# Reading a minibinder interface on a PfkB domain protein

The target is a carbohydrate kinase PfkB domain-containing protein, and the binder is a 69-residue minibinder. Every structure and outcome here comes from computational prediction, and none from a bench experiment.

Target sequence: MEKRICVAAVGDNCMDCYDDLGQSFPGGNPVNVAVYIRRLGGQASYTGAVGSDPSGRQMIEAIAAKGVDTSHVQVLEGKTAVSHVRLVEGDRVFGEYEEGVLADFKLRPEDVSFLCAQDLVATGIWGMIEGDLPSISQKVPVAFDFANKFASPIVDRAIPYVTYAFFSYDEESREDFAERCRQLGLGESSSDEEMLAGFMEAMWKLGPKAVIVTRGKAGSLAWDGSQLYRCGIVECEVVDTMGAGDSFIAGFLYGVLEGKTIPEAMRAGAENSAVTLGYSGAW

Starting design: MSEAARELRAKYRELSRETGDINGYSLDDRFFVMRMAHKSMLNAGVTDPDEKRAIENAIEDMFESYRGR

Co-folded model of the target and the binder:
């Protein structure tokens, strides 16, 4: 049988608790990526930590029900991370966040060995595992979701070990992005795209094969050291934006692992996002 | 307090005295900084609850200072 693509997701998770509704839903960027890889026909695992509480069992069971390998999820004494969410006029308003056992999460040697045997490791800035990347990246390509944290010192620590670097550009991150550009000595430009291109080249020079920036409805940009690629969104009727960014990442990663070009992988990412946008919840 | 804990607390106290660079701090930024701090405590072996609370308070004070600006 032909070998299937195996993506190992690593990082945080949380239960999104809608206290007004009395309902909770599994969440977490790397969890979502793993689920979306499974939806695309790949193999996926999730490595992280849950508490010894009922929410921890719920998280593991929900992830496993999607066909994601949970054999390297740690169960730690304490509470599973929770994000409190309210619906106000149909919009999500995120309130308190309790990281629970994630404060004590560390990769074990057997977790690292498992990750290194996969086709790609997908993680992100909230996972707080950049200290493990030097050893992991020697064995397996790393995709890293930096979110909108352009100026975080974690960027400098992680970027040399990252194969595919993802950033999310939005209005909330504009000042963080401007600060990062100042740190890099980039001059002001007449357009956000020119400033982003300069930033992406600076990051590419530090290690990644490609740097990808998503911009919501403005689509995505990618820089591979020779060319700036643009990809628009796939038009769809938007029901819920939850998980759209993680869907883009999963579609892109699955695409490059299948041997697609950067622009083809960006389209695959956009297509996967459109599927997620068309229904309620991340999955 | 251990030396590691004093250093971490001092880091956040110094940040709270700075001006100008962190306007419009959100709840997301507060949670992210707290996550980073907890990881730093874990790596430095800061396990004493009173020491952890002192560092956490310095972070909370930093964000209260920004709200007052």
């Amino acid at each position: 049988m032909e070998k299937r693509i195996c993506v190992a997701a690593v990082g945080d998770n949380c239960m999104d608790c809608y206290d007004d509704l009395g309902q909770s839903f599994p969440g977490g960027n790397p969890v979502n990526v793993a689920v979306y890889i499974r939806r695309l026909g790949g193999q996926a695992s999730y490595t992280g930590a849950v508490g010894s509480d009922p929410s921890g069992r719920q998280m593991i069971e929900a992830i496993a029900a999607k066909g994601v390998d949970t054999s390297h999820v740690q169960v730690l004494e304490g509470k599973t991370a929770v994000s409190h969410v309210r619906l106000v006029e149909g919009d999500r308003v995120f309130g308190e966040y309790e990281e629970g056992v994630l404060a004590d999460f560390k990769l074990r040697p057997e977790d690292v060995s498992f990750l290194c045997a996969q086709d790609l490791v997908a993680t992100g800035i909230w996972g707080m595992i950049e200290g493990d990347l030097p050893s992991i990246s020697q064995k397996v390509p790393v995709a890293f979701d930096f979110a909108n944290k352009f100026a975080s010192p974690i960027v400098d620590r992680a970027i040399p070990y990252v194969t595919y670097a993802f950033f999310s550009y939005d209005e909330e991150s504009r000042e963080d992005f401007a600060e990062r550009c100042r740190q890099l000595g980039l001059g002001e430009s007449s357009s956000d795209e020119e400033m982003l291109a300069g930033f992406m080249e600076a990051m590419w020079k530090l290690g990644p094969k490609a740097v990808i920036v998503t911009r919501g409805k403005a689509g995505s940009l990618a820089w591979d050291g020779s060319q700036l690629y643009r990809c628009g969104i796939v038009e769809c009727e938007v029901v819920d934006t939850m998980g759209a960014g993680d869907s883009f990442i999963a579609g892109f990663l699955y695409g490059v692992l299948e041997g697609k070009t950067i622009p083809e992988a960006m389209r695959a990412g956009a297509e996967n996002s459109a599927v997620t946008l068309g229904y309620s919840g991340a999955w | 307090m251990s030396e590691a804990a004093r250093e971490l607390r001092a880091k956040y106290r110094e940040l709270s005295r700075e001006t100008g660079d962190i306007n419009g701090y959100s709840l997301d930024d507060r949670f992210f900084v707290m996550r980073m701090a907890h990881k730093s405590m874990l790596n430095a072996g800061v396990t004493d609850p009173d020491e952890k609370r002192a560092i956490e308070n310095a972070i909370e004070d930093m964000f209260e200072s920004y709200r007052g600006r």

The starting design meets the target through its second helix. At one end, binder D28 and D29 form salt bridges with target K149, and D28 also touches target W126. In the middle, binder F31, F32 and M36 cover a largely hydrophobic patch made of the target's Y97, I125, W126, M128 and I154. Binder R35 lies across part of this patch and pairs with target E99. Farther along, binder H38 hydrogen bonds to the same glutamate, K39 reaches the backbone of target M128, and L42 rests against target D104 and K106.

Each mutant is built from the current lead, the best design so far, and compared with it.

## 1. D28L

D28L is predicted to bind much more weakly than the starting design. In helix 2, binder D28 touches target W126 and forms a salt bridge with target K149, and with leucine there the model finds no reliable placement for the binder. Leucine could plausibly sit against a tryptophan, but it offers a lysine no opposite charge, so the missing salt bridge is the likely cost.

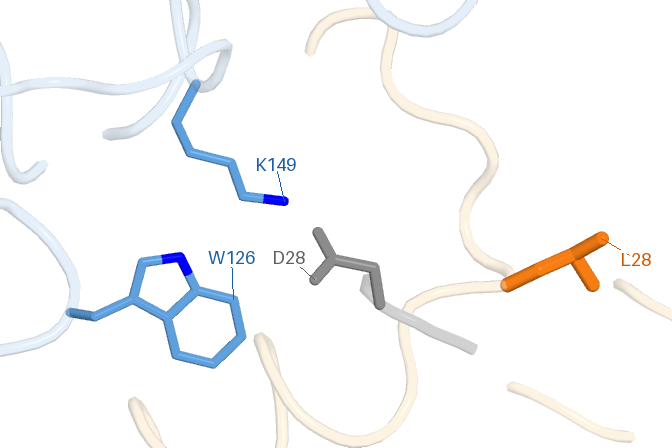
D28L overlaid on the earlier pose near target W126 and K149, with the old side chain in gray, the new one in orange and target residues in blue. Here and below, any dashes link polar atoms that lie close in one sampled model; only those that persist from model to model count as bonds in the text.

## 2. F32Q

F32Q is a large predicted loss. Binder F32 sits in the middle of the interface, touching the target's I125, W126, M128, K149 and I154. The mutant has no dependable binding mode. A polar amide is probably a poor substitute for a flat, greasy ring among these mostly nonpolar neighbors.

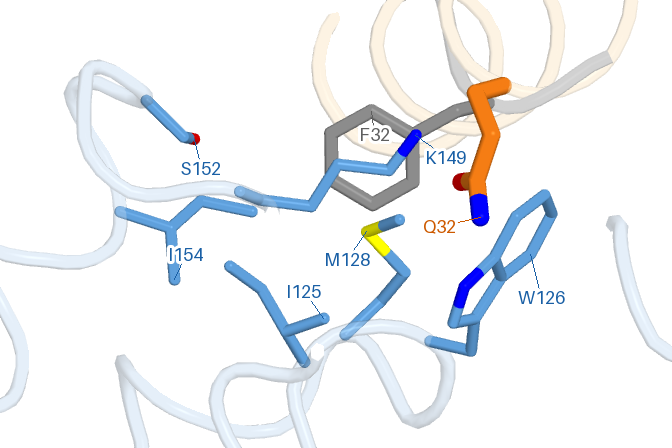
F32Q overlaid on the earlier pose, among target I125, W126, M128, K149 and I154.

## 3. K39V

K39V underperforms badly in silico. Binder K39 lies along target M128 and hydrogen bonds to its backbone, whereas the valine version cannot be placed with confidence. Valine is short and branches close to the backbone, so it may both fall short of the target and sit less comfortably in helix 2.

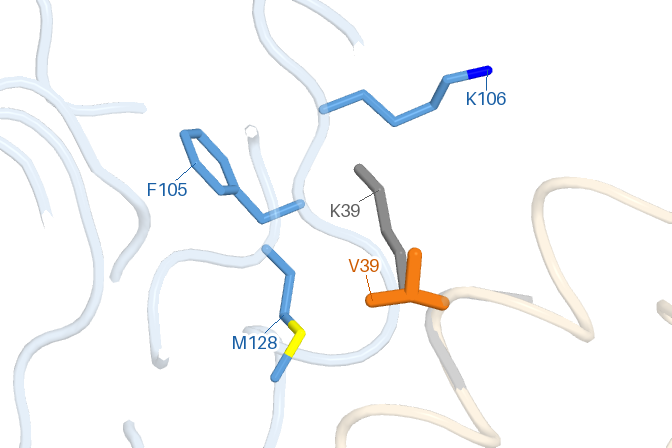
K39V overlaid on the earlier pose, beside target F105, K106 and M128.

## 4. D29Q

D29Q is computed to be strongly unfavorable. Binder D29 contributes a salt bridge to target K149, and the predicted complex becomes uncertain without it. Glutamine is still polar but carries no charge. Together with D28L, this suggests that the target lysine wants both aspartates.

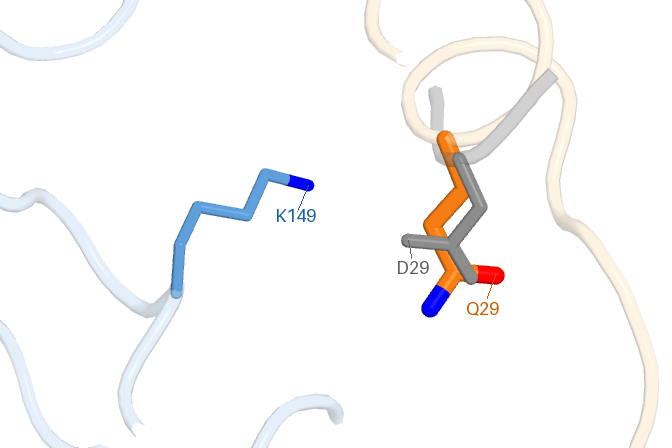
D29Q overlaid on the earlier pose, next to target K149.

## 5. F31M, F32E and L42K

Combining F31M, F32E and L42K brings a large predicted loss, with no trustworthy pose. Binder F31 had rested on target E96, Y97 and W126, F32 on the hydrophobic patch, and L42 on target D104 and K106. A charge at position 32 is the natural suspect, since even neutral glutamine fares poorly there, but this mutant cannot separate the three effects.

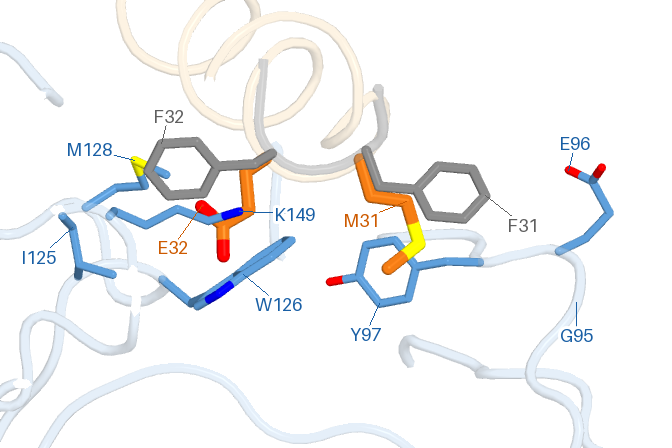
F32E and F31M overlaid on the earlier pose, with target E96, Y97, I125, W126, M128 and K149.

## 6. F31Q, R35Q and L42H

The mutant carrying F31Q, R35Q and L42H is predicted to bind far more weakly. It has no settled pose, so only the old contacts offer clues. Binder R35 lies against target Y97, W126 and M128, forms a salt bridge with E99, and hydrogen bonds to the backbone of L102 and W126. Glutamine has neither that reach nor that charge, which may explain the drop, although the ring at binder position 31 and the leucine at 42 disappear too.

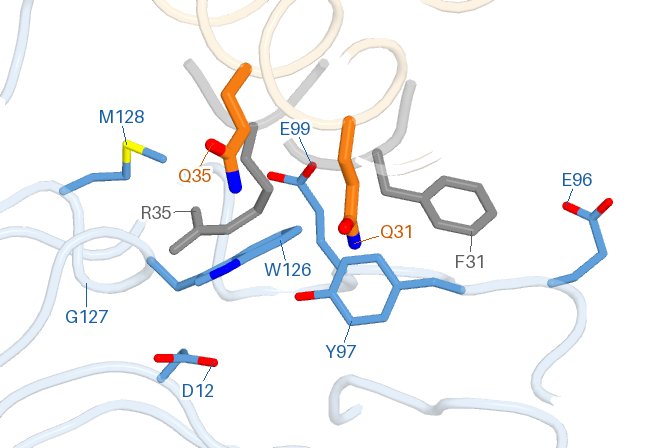
R35Q and F31Q overlaid on the earlier pose, near target E96, Y97, E99, W126 and M128.

## 7. I22R, F31Q and N43D

Together, I22R, F31Q and N43D outperform the starting design by a wide margin in silico. Binder I22, in helix 1, had no steady contact with the target. Arginine there reaches an acidic target helix, lying against E175, D176 and E179 and forming a salt bridge with D176. Neighboring binder N23 gains a hydrogen bond to D176 as well.

In helix 2, Q31 keeps the phenylalanine's contacts with target Y97 and W126 but not E96, while position 43 makes no steady contact before or after. Binder R35 and K39 lose their hydrogen bonds to the backbone of target L102 and M128, respectively, so those bonds appear dispensable.

The new foothold on the acidic helix is an appealing explanation, though no mutation is tested alone. F31Q also appears in mutant 6, a reminder that a group's result says little about any one member. All three mutations carry forward into the current lead.

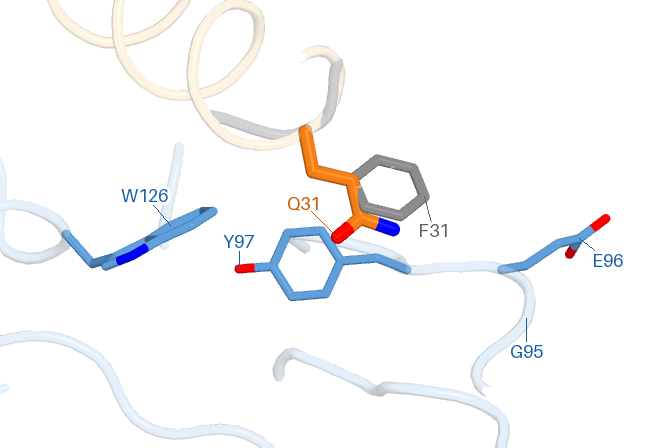
F31Q beside target G95, E96, Y97 and W126.

## 8. N23K, K39Y and L42R

N23K, K39Y and L42R together are computed to be roughly neutral. Binder K23 trades the asparagine's hydrogen bond to target D176 for a salt bridge, and also bonds to the backbone of E172. Y39 keeps the lysine's contact with target M128, touches A103, and hydrogen bonds to the backbone of L102 and F105. R42 stays against target K106 and bonds to the F105 backbone, but gives up the leucine's contact with D104. Binder H38 no longer touches target A103.

The added bonds bring no net advantage, perhaps because polar groups must shed water to form them. Unlike valine, tyrosine appears to have the reach that position 39 needs. The current lead stays as it is.

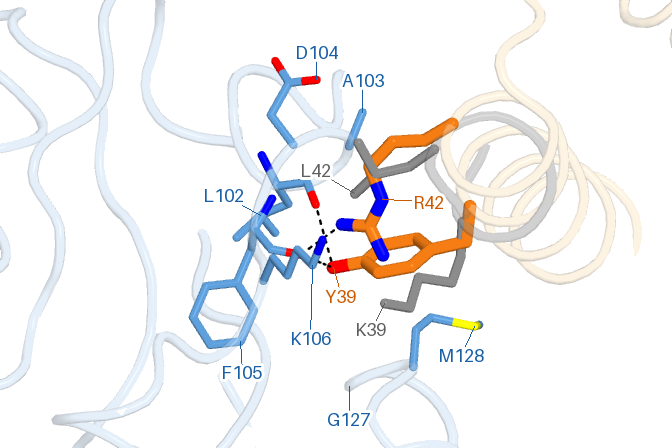
K39Y and L42R along target L102, A103, D104, F105, K106 and M128.

## 9. F32W

F32W is predicted to bind far more weakly than the current lead. Binder F32 nestles against target I125, W126, M128 and K149, and with tryptophan the model no longer docks the binder convincingly. The side chain is still aromatic, so hydrophobic character alone seems insufficient. The larger ring system probably does not fit.

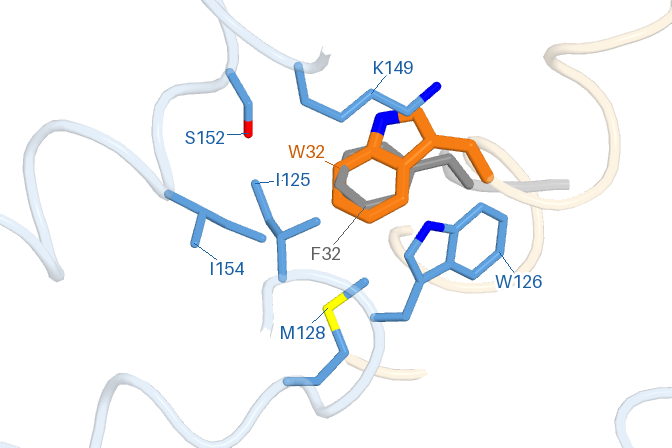
F32W among target I125, W126, M128, K149, S152 and I154.

## 10. L15V, Q31S and F32T

The trio L15V, Q31S and F32T underperforms heavily in silico and leaves the pose uncertain. Binder L15, in helix 1, only grazes target P153, while Q31 rests on target Y97 and W126 and F32 covers the hydrophobic patch. All three side chains shrink. Uncovering the surface around target W126 likely matters most, in keeping with the other replacements at position 32.

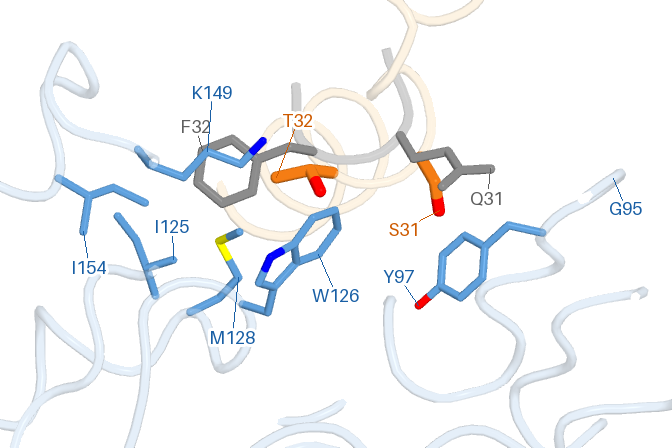
Q31S and F32T overlaid on the earlier pose, near target G95, Y97, I125, W126 and M128.

## 11. N23F, F32E and R35K

N23F, F32E and R35K are computed to be very unfavorable as a set, and no clear binding mode emerges. Phenylalanine cannot make binder N23's hydrogen bond to target D176, and glutamate again puts a charge on the hydrophobic patch. Lysine keeps R35's charge for target E99 but lacks its flat guanidinium group. With F32 changed too, this says little about whether lysine alone would be tolerated.

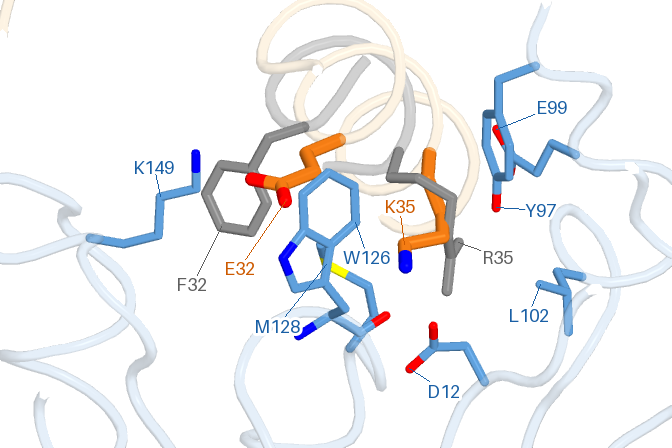
R35K and F32E overlaid on the earlier pose, with target Y97, E99, W126, M128 and K149.

## 12. L27M, H38Y and K39L

With L27M, H38Y and K39L, the predicted loss is large. All three lie in helix 2: L27 brushes target F94 and G95, H38 hydrogen bonds to target E99 and touches A103, and K39 lies along target M128. The mutant cannot be positioned reliably. Tyrosine may be too long to reproduce the histidine's bond, or leucine may lack the reach of lysine and tyrosine at 39, but neither idea is tested separately.

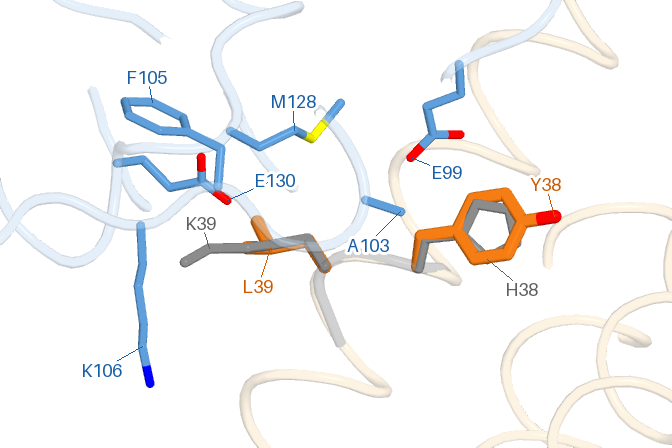
H38Y and K39L overlaid on the earlier pose, near target E99, A103, F105, K106 and M128.

## 13. S26R

S26R is predicted to bind more tightly than the current lead. Binder S26, in the loop between helices 1 and 2, has no steady contact with the target. Arginine stretches across to target E172, lying against it and hydrogen bonding to its backbone. A long, positive side chain plausibly suits this acidic region, although the model shows no salt bridge from it. This lone mutation earns the credit and joins the current lead.

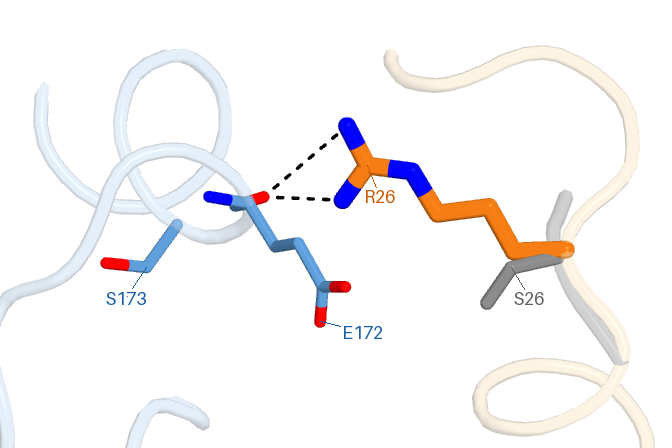
S26R next to target E172 and S173.

## 14. N23D, L27Y and D43E

The combination of N23D, L27Y and D43E is computed to be strongly unfavorable. Binder N23's hydrogen bond to target D176 gives way to an aspartate pressed against the like-charged E175. Y27 rests on target F94 where leucine touched G95, and position 43 swaps a glancing contact with target K106 for one with R157.

The surroundings shift too. Binder R22 loses its packing against target E175 and D176, while R26 settles against D176 but comes close to positively charged K149. Binder L15 gains contact with target P153, and K11 moves away from R157. Repulsion at position 23 is a plausible cause, especially as lysine is tolerated there in mutant 8, but it is not isolated.

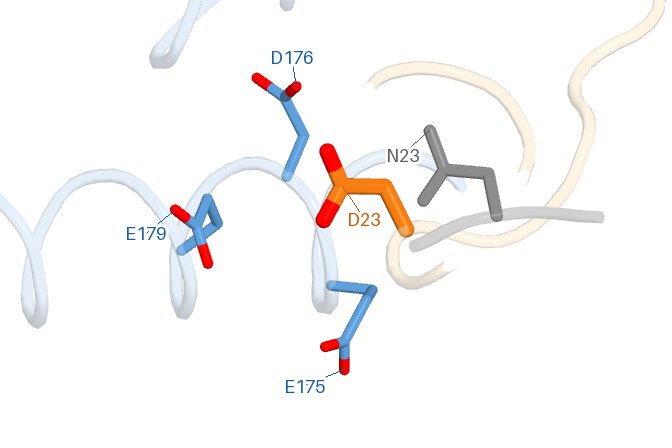
N23D facing target E175, D176 and E179.

## 15. Q31I

Q31I is a large predicted loss. In the current lead, binder Q31 touches target Y97 and hydrogen bonds to the backbone of G95. Isoleucine touches Y97 and W126 but cannot make that bond. Binder R22 also loses its packing against target E175 and D176, and K11 leaves the vicinity of R157.

The lost bond may contribute, yet the starting phenylalanine also holds a pose without it. Isoleucine's branched shape may therefore matter too, and the contacts do not settle the question.

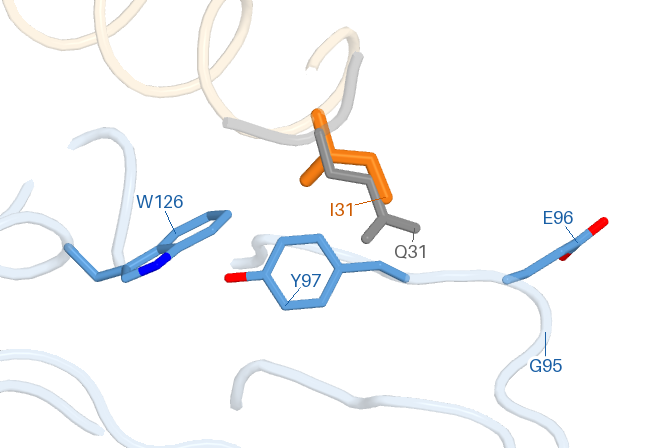
Q31I beside target G95, E96, Y97 and W126.

## What this target wants

The best design is mutant 13, which carries I22R, S26R, F31Q and N43D. It has a confidently modelled interface and far outperforms the starting design in silico.

Final design: MSEAARELRAKYRELSRETGDRNGYRLDDRQFVMRMAHKSMLDAGVTDPDEKRAIENAIEDMFESYRGR

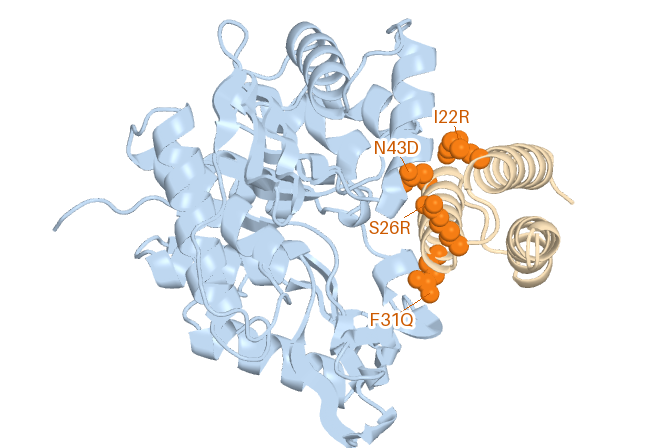
The final complex, with the target in pale blue, the binder in pale orange and side chains that differ from the start as orange spheres.

The predictions favor a helix centered on phenylalanine at binder position 32, against target I125, W126 and M128. Every design with a smaller, polar, charged or bulkier residue there fares much worse. They also favor aspartates at 28 and 29 for target K149, glutamine over isoleucine at 31, and a long side chain at 39 to reach target M128. Binder R35 and H38, both engaging target E99, look worth keeping, though neither is changed alone.

Beyond this core, the predictions favor long, positive side chains facing the target's acidic helix from E172 to E179. The evidence is direct for arginine at binder position 26 and comes from a combination for arginine at 22. Position 23 appears to suit a hydrogen bond donor such as asparagine or lysine. The changes to avoid are putting an acid against that helix, neutralizing the partners of target K149, and altering the size or polarity of the central ring.